# Mutating a minibinder against a CopZ zinc binding domain

The target was a CopZ zinc binding domain-containing protein from Planctomycetota.

Target sequence: MNKAFIKEIDATSDTRCPRCGSLGTPVFRQTLEAHLVPDGAAIFSDTALFCEYPPCEVAYFDHLQRIAEVSLLKHPVYPKSLDAPICGCFGYTIDQIELDVEEGTNRRVKEMWQRGNSPEACCSLNSPNGQSCLPAIQRYFLKLREQRGLDG

Starting binder sequence: NNIKMSVKVYIDKDGTIIIDISLDVSDEGVLDVGFDLLELLFEISKKYKIKILLRLFNEKTGKLIEFIFDPDDYDIYDNNQ

Folding the sequences together gives this model.
Amino acid sequence: MNKAFIKEIDATSDTRCPRCGSLGTPVFRQTLEAHLVPDGAAIFSDTALFCEYPPCEVAYFDHLQRIAEVSLLKHPVYPKSLDAPICGCFGYTIDQIELDVEEGTNRRVKEMWQRGNSPEACCSLNSPNGQSCLPAIQRYFLKLREQRGLDG
Amino acid sequence: NNIKMSVKVYIDKDGTIIIDISLDVSDEGVLDVGFDLLELLFEISKKYKIKILLRLFNEKTGKLIEFIFDPDDYDIYDNNQ
């Protein structure tokens, strides 16, 4: 088996948050440096994982169980703070998704999709989990429609 | 003057349902089709616990838009406690 391939698997093998047990999303150093104050980013060598669980105070952790809590973030991030934009590139908020659900429409979420797929999107850098915000927007929209009893 | 559309549905090796739709309409029209399918595909994915990958191809521009319906994202025991 290729040694480089084995190293990559080992680097992600302990992928659950040491505090809440939620599955983390791997991020690279550029994401850490974008969202953590310098002392927070310095906890990690090259890679870490973002803790996705909203109530958990851990923002980032690594396979050695080192952690950076939300207090080490430069600014609040979604989903740790619901007031933070769900899409940092364009400043979209969950309030705009809620309006679509309340109105029985999808026009605001559709706009988010158009912008998120445009060349202006920098979600791989600006997202706290290093990933596009579109899956999170989709997940929130569909979850909220299910909770409100709207058919799908 | 008719809208050309082709639909291919198959299951890959991993049990993921792949839905490929090719459309000869505007980018906005392609996105409308995707959003019209969201709740249906979400309910199917949730009910049967299967992953669905919806791929919408714009034949005019060559653009591809994807929607992923992954039941592991819905399960609260993995991500919401």

Nothing was measured experimentally: all structures and binding effects are computational predictions.

Round 1. Lys46→Tyr was predicted to be detrimental to binding relative to the starting design, the first reference. Lys46, on the binder's first helix, had formed a salt bridge with target Glu146, whereas tyrosine found no lasting partner. Losing that charge pair probably outweighed a new contact between binder Leu38 and target Gln138.

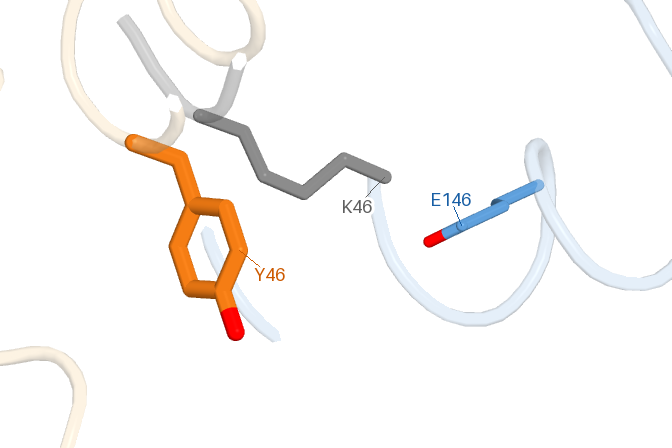
Lys46→Tyr near target Glu146, with the old side chain gray, the new one orange and target residues blue. In every panel, a dashed line is a polar contact in that particular model; the discussion ignores those that don't recur across predictions.

Round 2. Leu31→Val + Asp32→Glu tied with the reference in predicted binding and was not kept. On the first helix, Leu31 had rested against target Lys110, Trp113 and Gln114; the shorter valine reached only Gln114. Glutamate preserved the salt bridge to Lys110 and also packed against it, perhaps compensating.

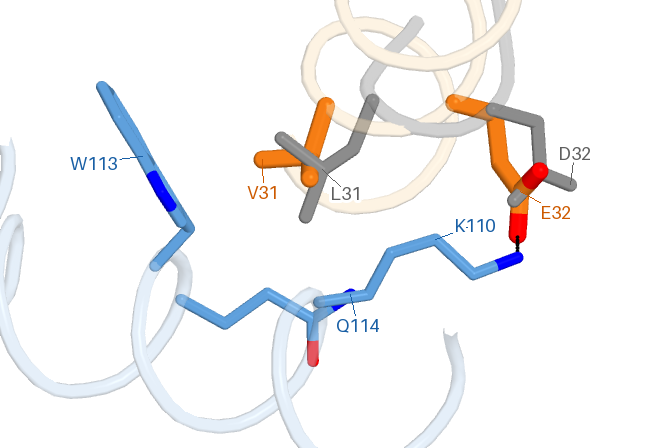
Leu31→Val + Asp32→Glu with target Lys110, Trp113 and Gln114.

Round 3. With Asp32→Asn + Phe67→Leu in the binder, predicted affinity fell sharply. The variant could not be placed reliably on the target. Asparagine lacked the charge that had paired with target Lys110, and leucine lacked the ring that had met target Trp113 from the binder's fourth strand. Either loss could have been responsible.

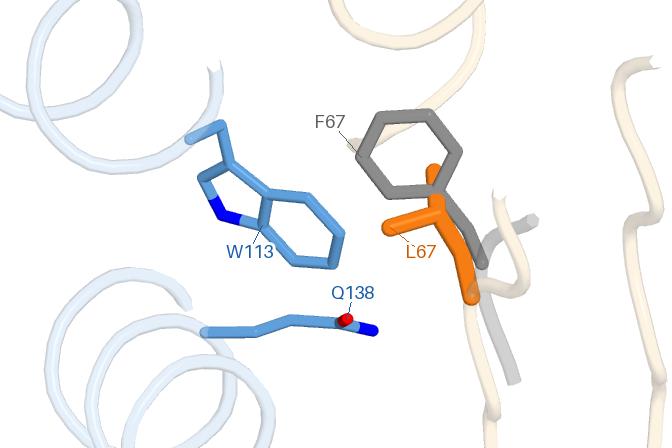
Phe67→Leu beside target Trp113 and Gln138.

Round 4. Carrying Glu39→Leu + Asn79→Met, the modelled complex appeared about as stable as the reference, which stayed. On the first helix, leucine still lay against target Arg145 but gave up the salt bridge, suggesting that this charge pair was dispensable. Loop residue Asn79 had only grazed target Tyr53, and methionine made no persistent contact.

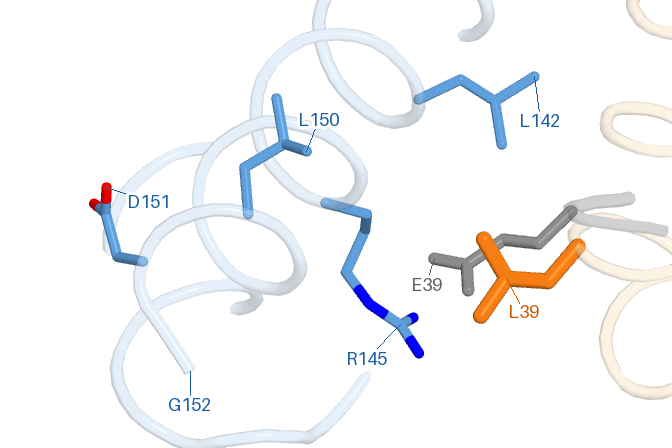
Glu39→Leu with nearby target residues including Leu142 and Arg145.

Round 5. With Phe35→Tyr + Leu38→Tyr, binding was expected to be much poorer, and no dependable binding mode emerged. Both positions lay on the first helix, Phe35 against target Asn106, Val109, Lys110 and Trp113, and Leu38 against target Phe141 and Leu142. Extra bulk and hydroxyl groups may have fitted badly into this largely nonpolar patch.

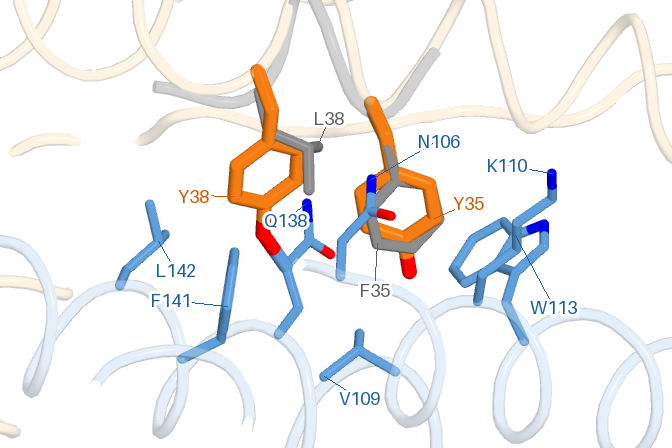
Phe35→Tyr + Leu38→Tyr among target residues including Val109, Trp113, Phe141 and Leu142.

Round 6. The predicted effect of Glu66→Asp was that binding became neither stronger nor weaker. Both acids, on the fourth strand, merely brushed target Trp113, so shortening the side chain probably mattered little. Binder Leu31 lost its contact with target Lys110 without evident cost. The reference stood.

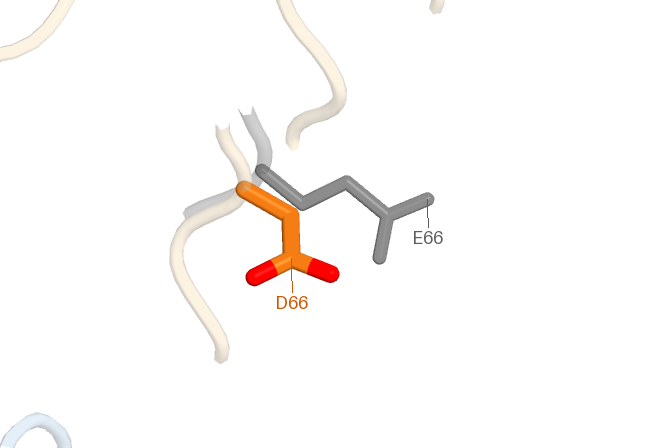
Glu66→Asp, with no target residue near enough to draw.

Round 7. Leu31→Asn + Glu66→Val was predicted to harm binding relative to the reference. The variant's position on the target was uncertain, so its contacts could not be read. Because Glu66 had been peripheral, the likelier cause was placing a polar amide where leucine had covered target Trp113 and its neighbors.

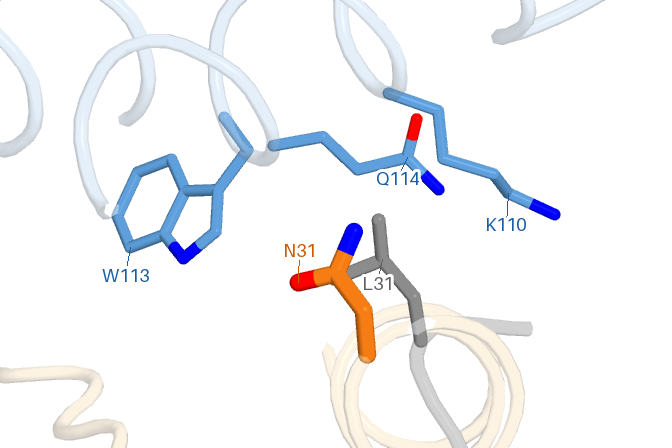
Leu31→Asn with target Lys110, Trp113 and Gln114.

Round 8. Phe42→Tyr + Asn79→Lys had the advantage in predicted binding and became the reference. On the first helix, tyrosine kept the ring contact with target Leu142 and added a hydrogen bond to target Glu146. Lys79 sat near the like-charged target Arg16, normally an unfavorable arrangement. The hydroxyl was therefore the more plausible source of the gain, although it was not tested alone.

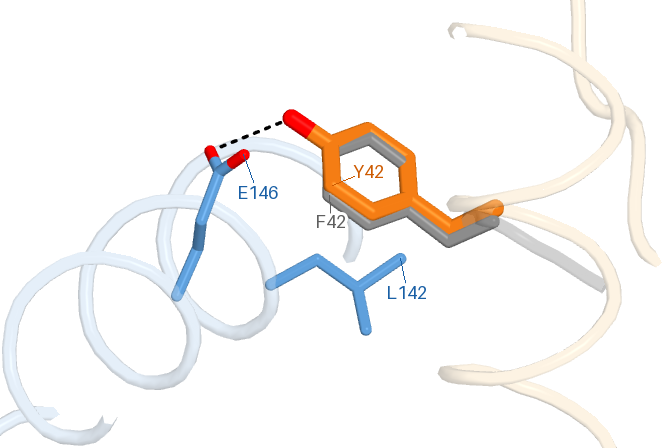
Phe42→Tyr beside target Leu142 and Glu146.

Round 9. When Phe35→Tyr + Glu39→Thr went into the binder, computed affinity dropped steeply, leaving no trustworthy pose. Threonine could not replace the salt bridge to target Arg145, but round 4 had tolerated that loss. Suspicion fell on Tyr35, shared with round 5, whose hydroxyl may not have suited the site around target Val109, Trp113 and Phe141.

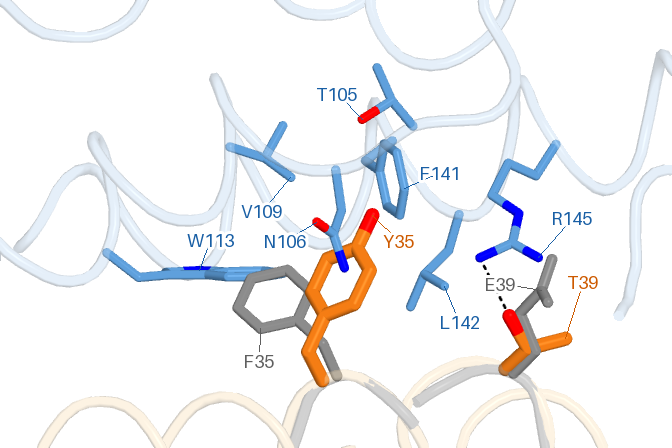
Phe35→Tyr + Glu39→Thr among target residues including Val109, Trp113, Phe141 and Arg145.

Round 10. Carrying Phe67→Ala + Ile76→Met, the predicted complex appeared far less stable than the reference. Phe67 had spanned target Trp113 and Gln138, while alanine touched only Trp113. In the loop, position 76 traded target Glu52 for Pro54, and binder Leu38 also moved from target Phe141 to Trp113. Together with round 3, this suggested that the ring at 67 mattered, though neither round isolated it.

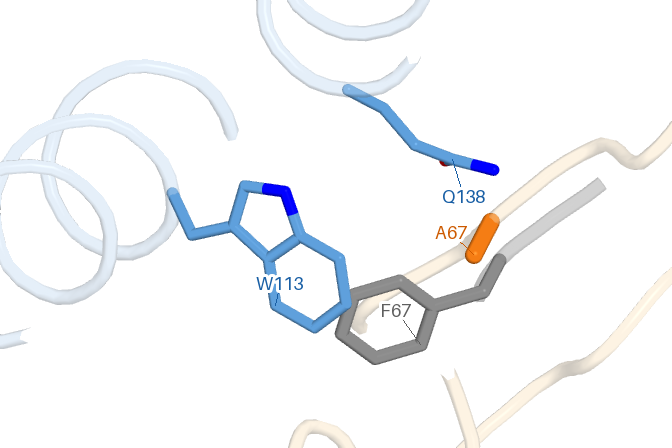
Phe67→Ala with target Trp113 and Gln138.

Round 11. With Asp32→Pro + Leu38→Asn, binding was predicted to be far poorer. No convincing arrangement of the complex was found. Proline removed the charge facing target Lys110 and could have disturbed the helix, while asparagine offered a polar group to the hydrophobic target residues Phe141 and Leu142. Their effects could not be separated.

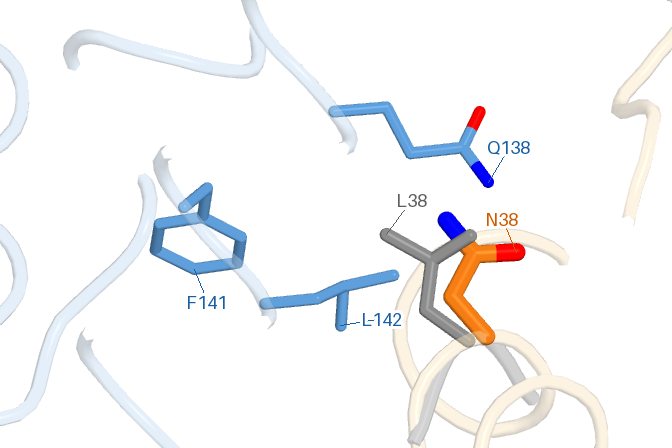
Leu38→Asn, overlaid on the earlier design's pose, with target Gln138, Phe141 and Leu142.

Round 12. The computed effect of Asp73→Pro was stronger binding, and the variant became the reference. This loop aspartate had formed a salt bridge with target Arg139 in the starting design but by now hardly reached it. Proline packed against that arginine and may have stiffened the loop. The binder also shifted, gaining contacts with target Phe5, Ile6 and Lys110 and losing some with Phe141 and Pro54, so the benefit need not have been local.

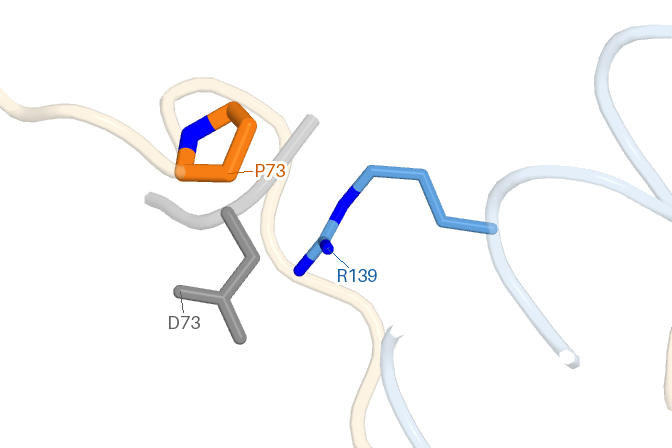
Asp73→Pro beside target Arg139.

Round 13. Glu39→Gln was predicted to be neutral for binding and was not adopted. A hydrogen bond replaced the salt bridge to target Arg145, and the binder's contacts with target Ile6 lapsed. As in round 4, position 39 seemed not to require a charge.

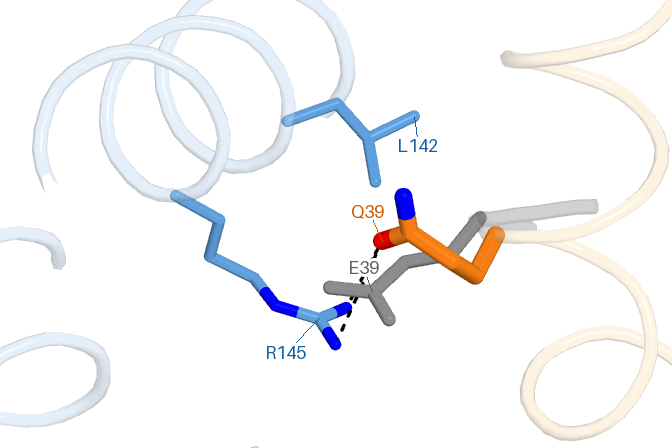
Glu39→Gln with target Leu142 and Arg145.

Round 14. Glu39→Asp + Tyr77→Asp beat the reference in predicted binding and replaced it. Asp39 retained the salt bridge to target Arg145. In the loop, Asp77 kept tyrosine's packing against target Arg16 and its backbone hydrogen bond with target Gly21, while adding a salt bridge to Arg16. That new charge pair was the likeliest explanation, though both mutations came together. Contacts with target Phe5 and Ile6 disappeared.

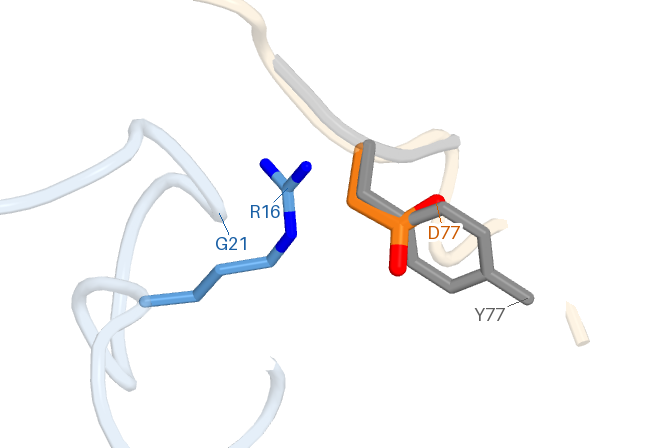
Tyr77→Asp with target Arg16 and Gly21.

Round 15. Putting Asp39→Met + Asp75→Trp into the binder lowered its predicted affinity. Methionine lay against target Leu142, Arg145 and Glu146. In the loop, tryptophan reached target Lys7 and Leu23 and kept a backbone hydrogen bond to target Arg16. However, the pose moved and the salt bridges to Arg145 and Arg16 were both lost. Given the earlier tolerance at 39, the Arg16 pairing was probably the costlier loss.

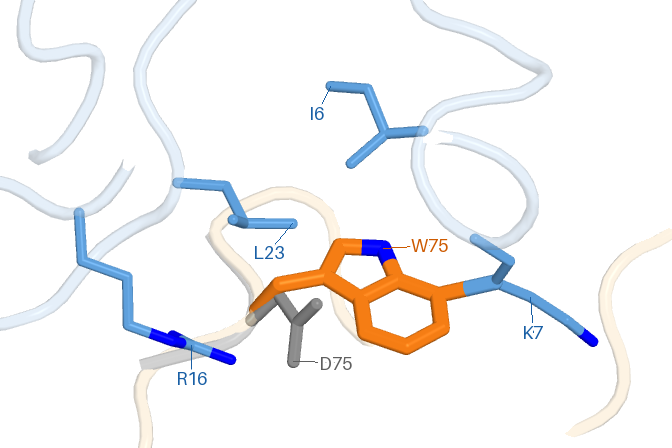
Asp75→Trp with target Ile6, Lys7, Arg16 and Leu23.

Round 16. With Tyr42→Ile + Glu66→Lys, the modelled complex appeared less stable than the reference. Isoleucine still met target Leu142 but lost both the packing and the hydrogen bond with target Glu146. Lys66 remained at the fringe of target Trp113. This supported a role for Tyr42, although the charge reversal could have contributed.

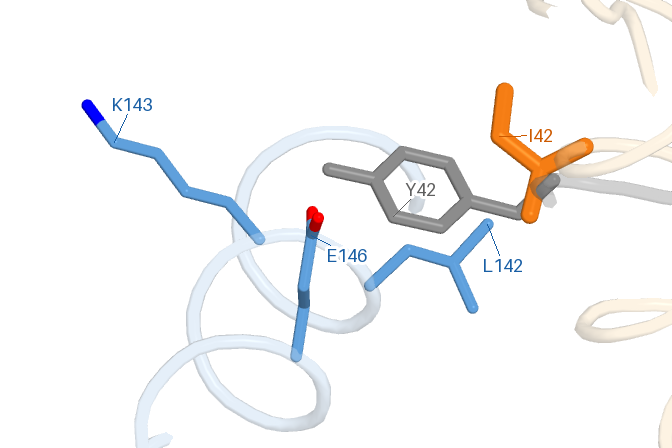
Tyr42→Ile near target Leu142, Lys143 and Glu146.

Round 17. With Leu38→Tyr, binding was expected to be much poorer. Tyrosine touched target Gln138 and Phe141 as well as Leu142, but binder Leu31 lost target Lys110 and binder Phe35 lost target Asn106. The larger ring apparently unseated its neighbors on the helix, so touching more residues did not mean fitting better. This mutation alone might also have accounted for round 5.

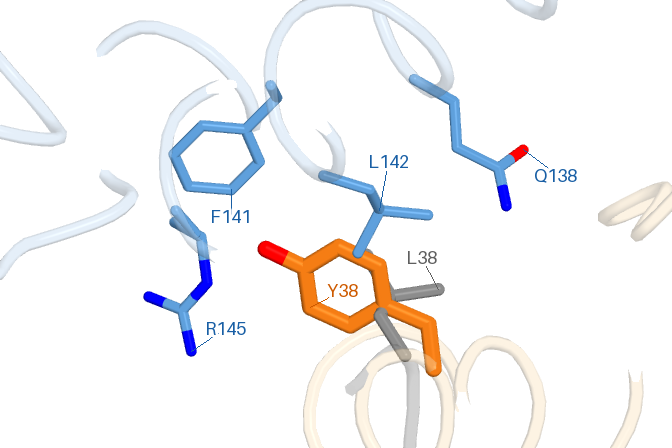
Leu38→Tyr with target Gln138, Phe141, Leu142 and Arg145.

Round 18. Leu31→Ile was predicted to leave binding essentially unchanged, and the reference stayed. Isoleucine covered the same target residues, Lys110, Trp113 and Gln114, and binder Leu38 regained target Phe141. A hydrophobic side chain of equal size seemed to serve equally well.

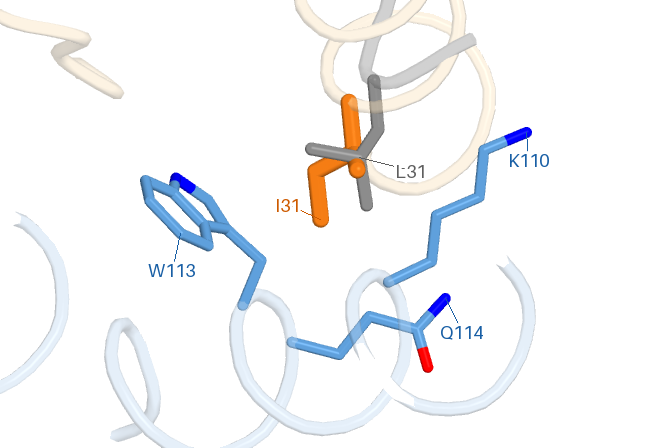
Leu31→Ile with target Lys110, Trp113 and Gln114.

Round 19. Leu31→Ala + Ile76→Thr was predicted to be detrimental relative to the reference. Alanine lost target Trp113 and Gln114 and only skimmed Lys110, whereas threonine kept isoleucine's contacts with target Ser22 and Tyr53. The missing hydrophobic bulk at 31 was the more probable cause.

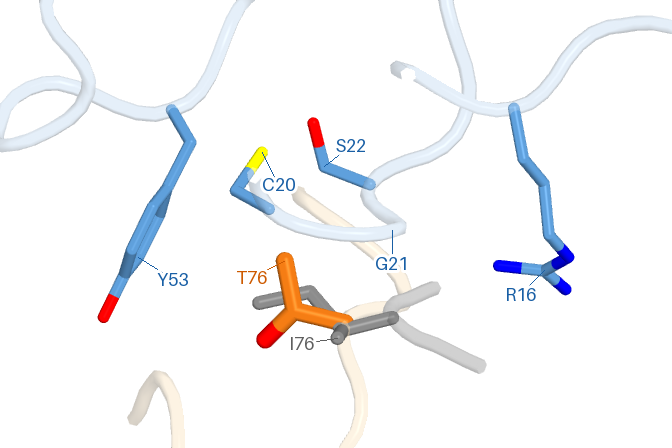
Ile76→Thr among target residues including Arg16, Ser22 and Tyr53.

The best design was the reference from round 14, carrying Glu39→Asp + Phe42→Tyr + Asp73→Pro + Tyr77→Asp + Asn79→Lys. It was predicted to bind far better than the start, with a confidently modelled interface.

Final binder sequence: NNIKMSVKVYIDKDGTIIIDISLDVSDEGVLDVGFDLLDLLYEISKKYKIKILLRLFNEKTGKLIEFIFDPDPYDIDDKNQ

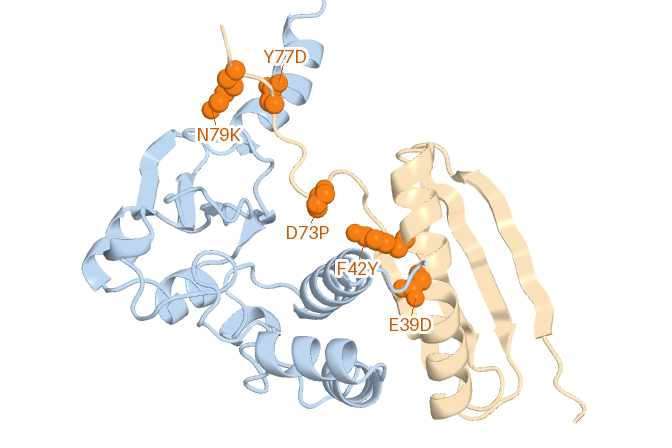
The final complex, with the target pale blue, the binder pale orange and side chains differing from the start as orange spheres.

Against the target's helices, the predictions favored a closely fitted hydrophobic face: leucine or isoleucine at binder position 31 and phenylalanine at 35 and 67 around target Trp113, with leucine at 38 against target Leu142. Beside this face, they favored an acid at binder position 32 for target Lys110, and tyrosine at 42 and lysine at 46 for target Glu146. Binder positions 39 and 66 were more forgiving.

In the binder's loop, the predictions favored proline at 73 against target Arg139 and aspartates at 75 and 77 around target Arg16. Backbone hydrogen bonds from binder Tyr74 and Asp77 to target Leu23 and Gly21 also held this segment.

The clearest things to avoid were tyrosine at binder position 38 and replacing Lys46 with tyrosine, each tested alone. On the weaker evidence of paired mutations, the predictions also disfavored a very small or polar residue at 31, a hydroxyl at 35, losing the ring at 42 or 67, and removing the charge at 32 or 75.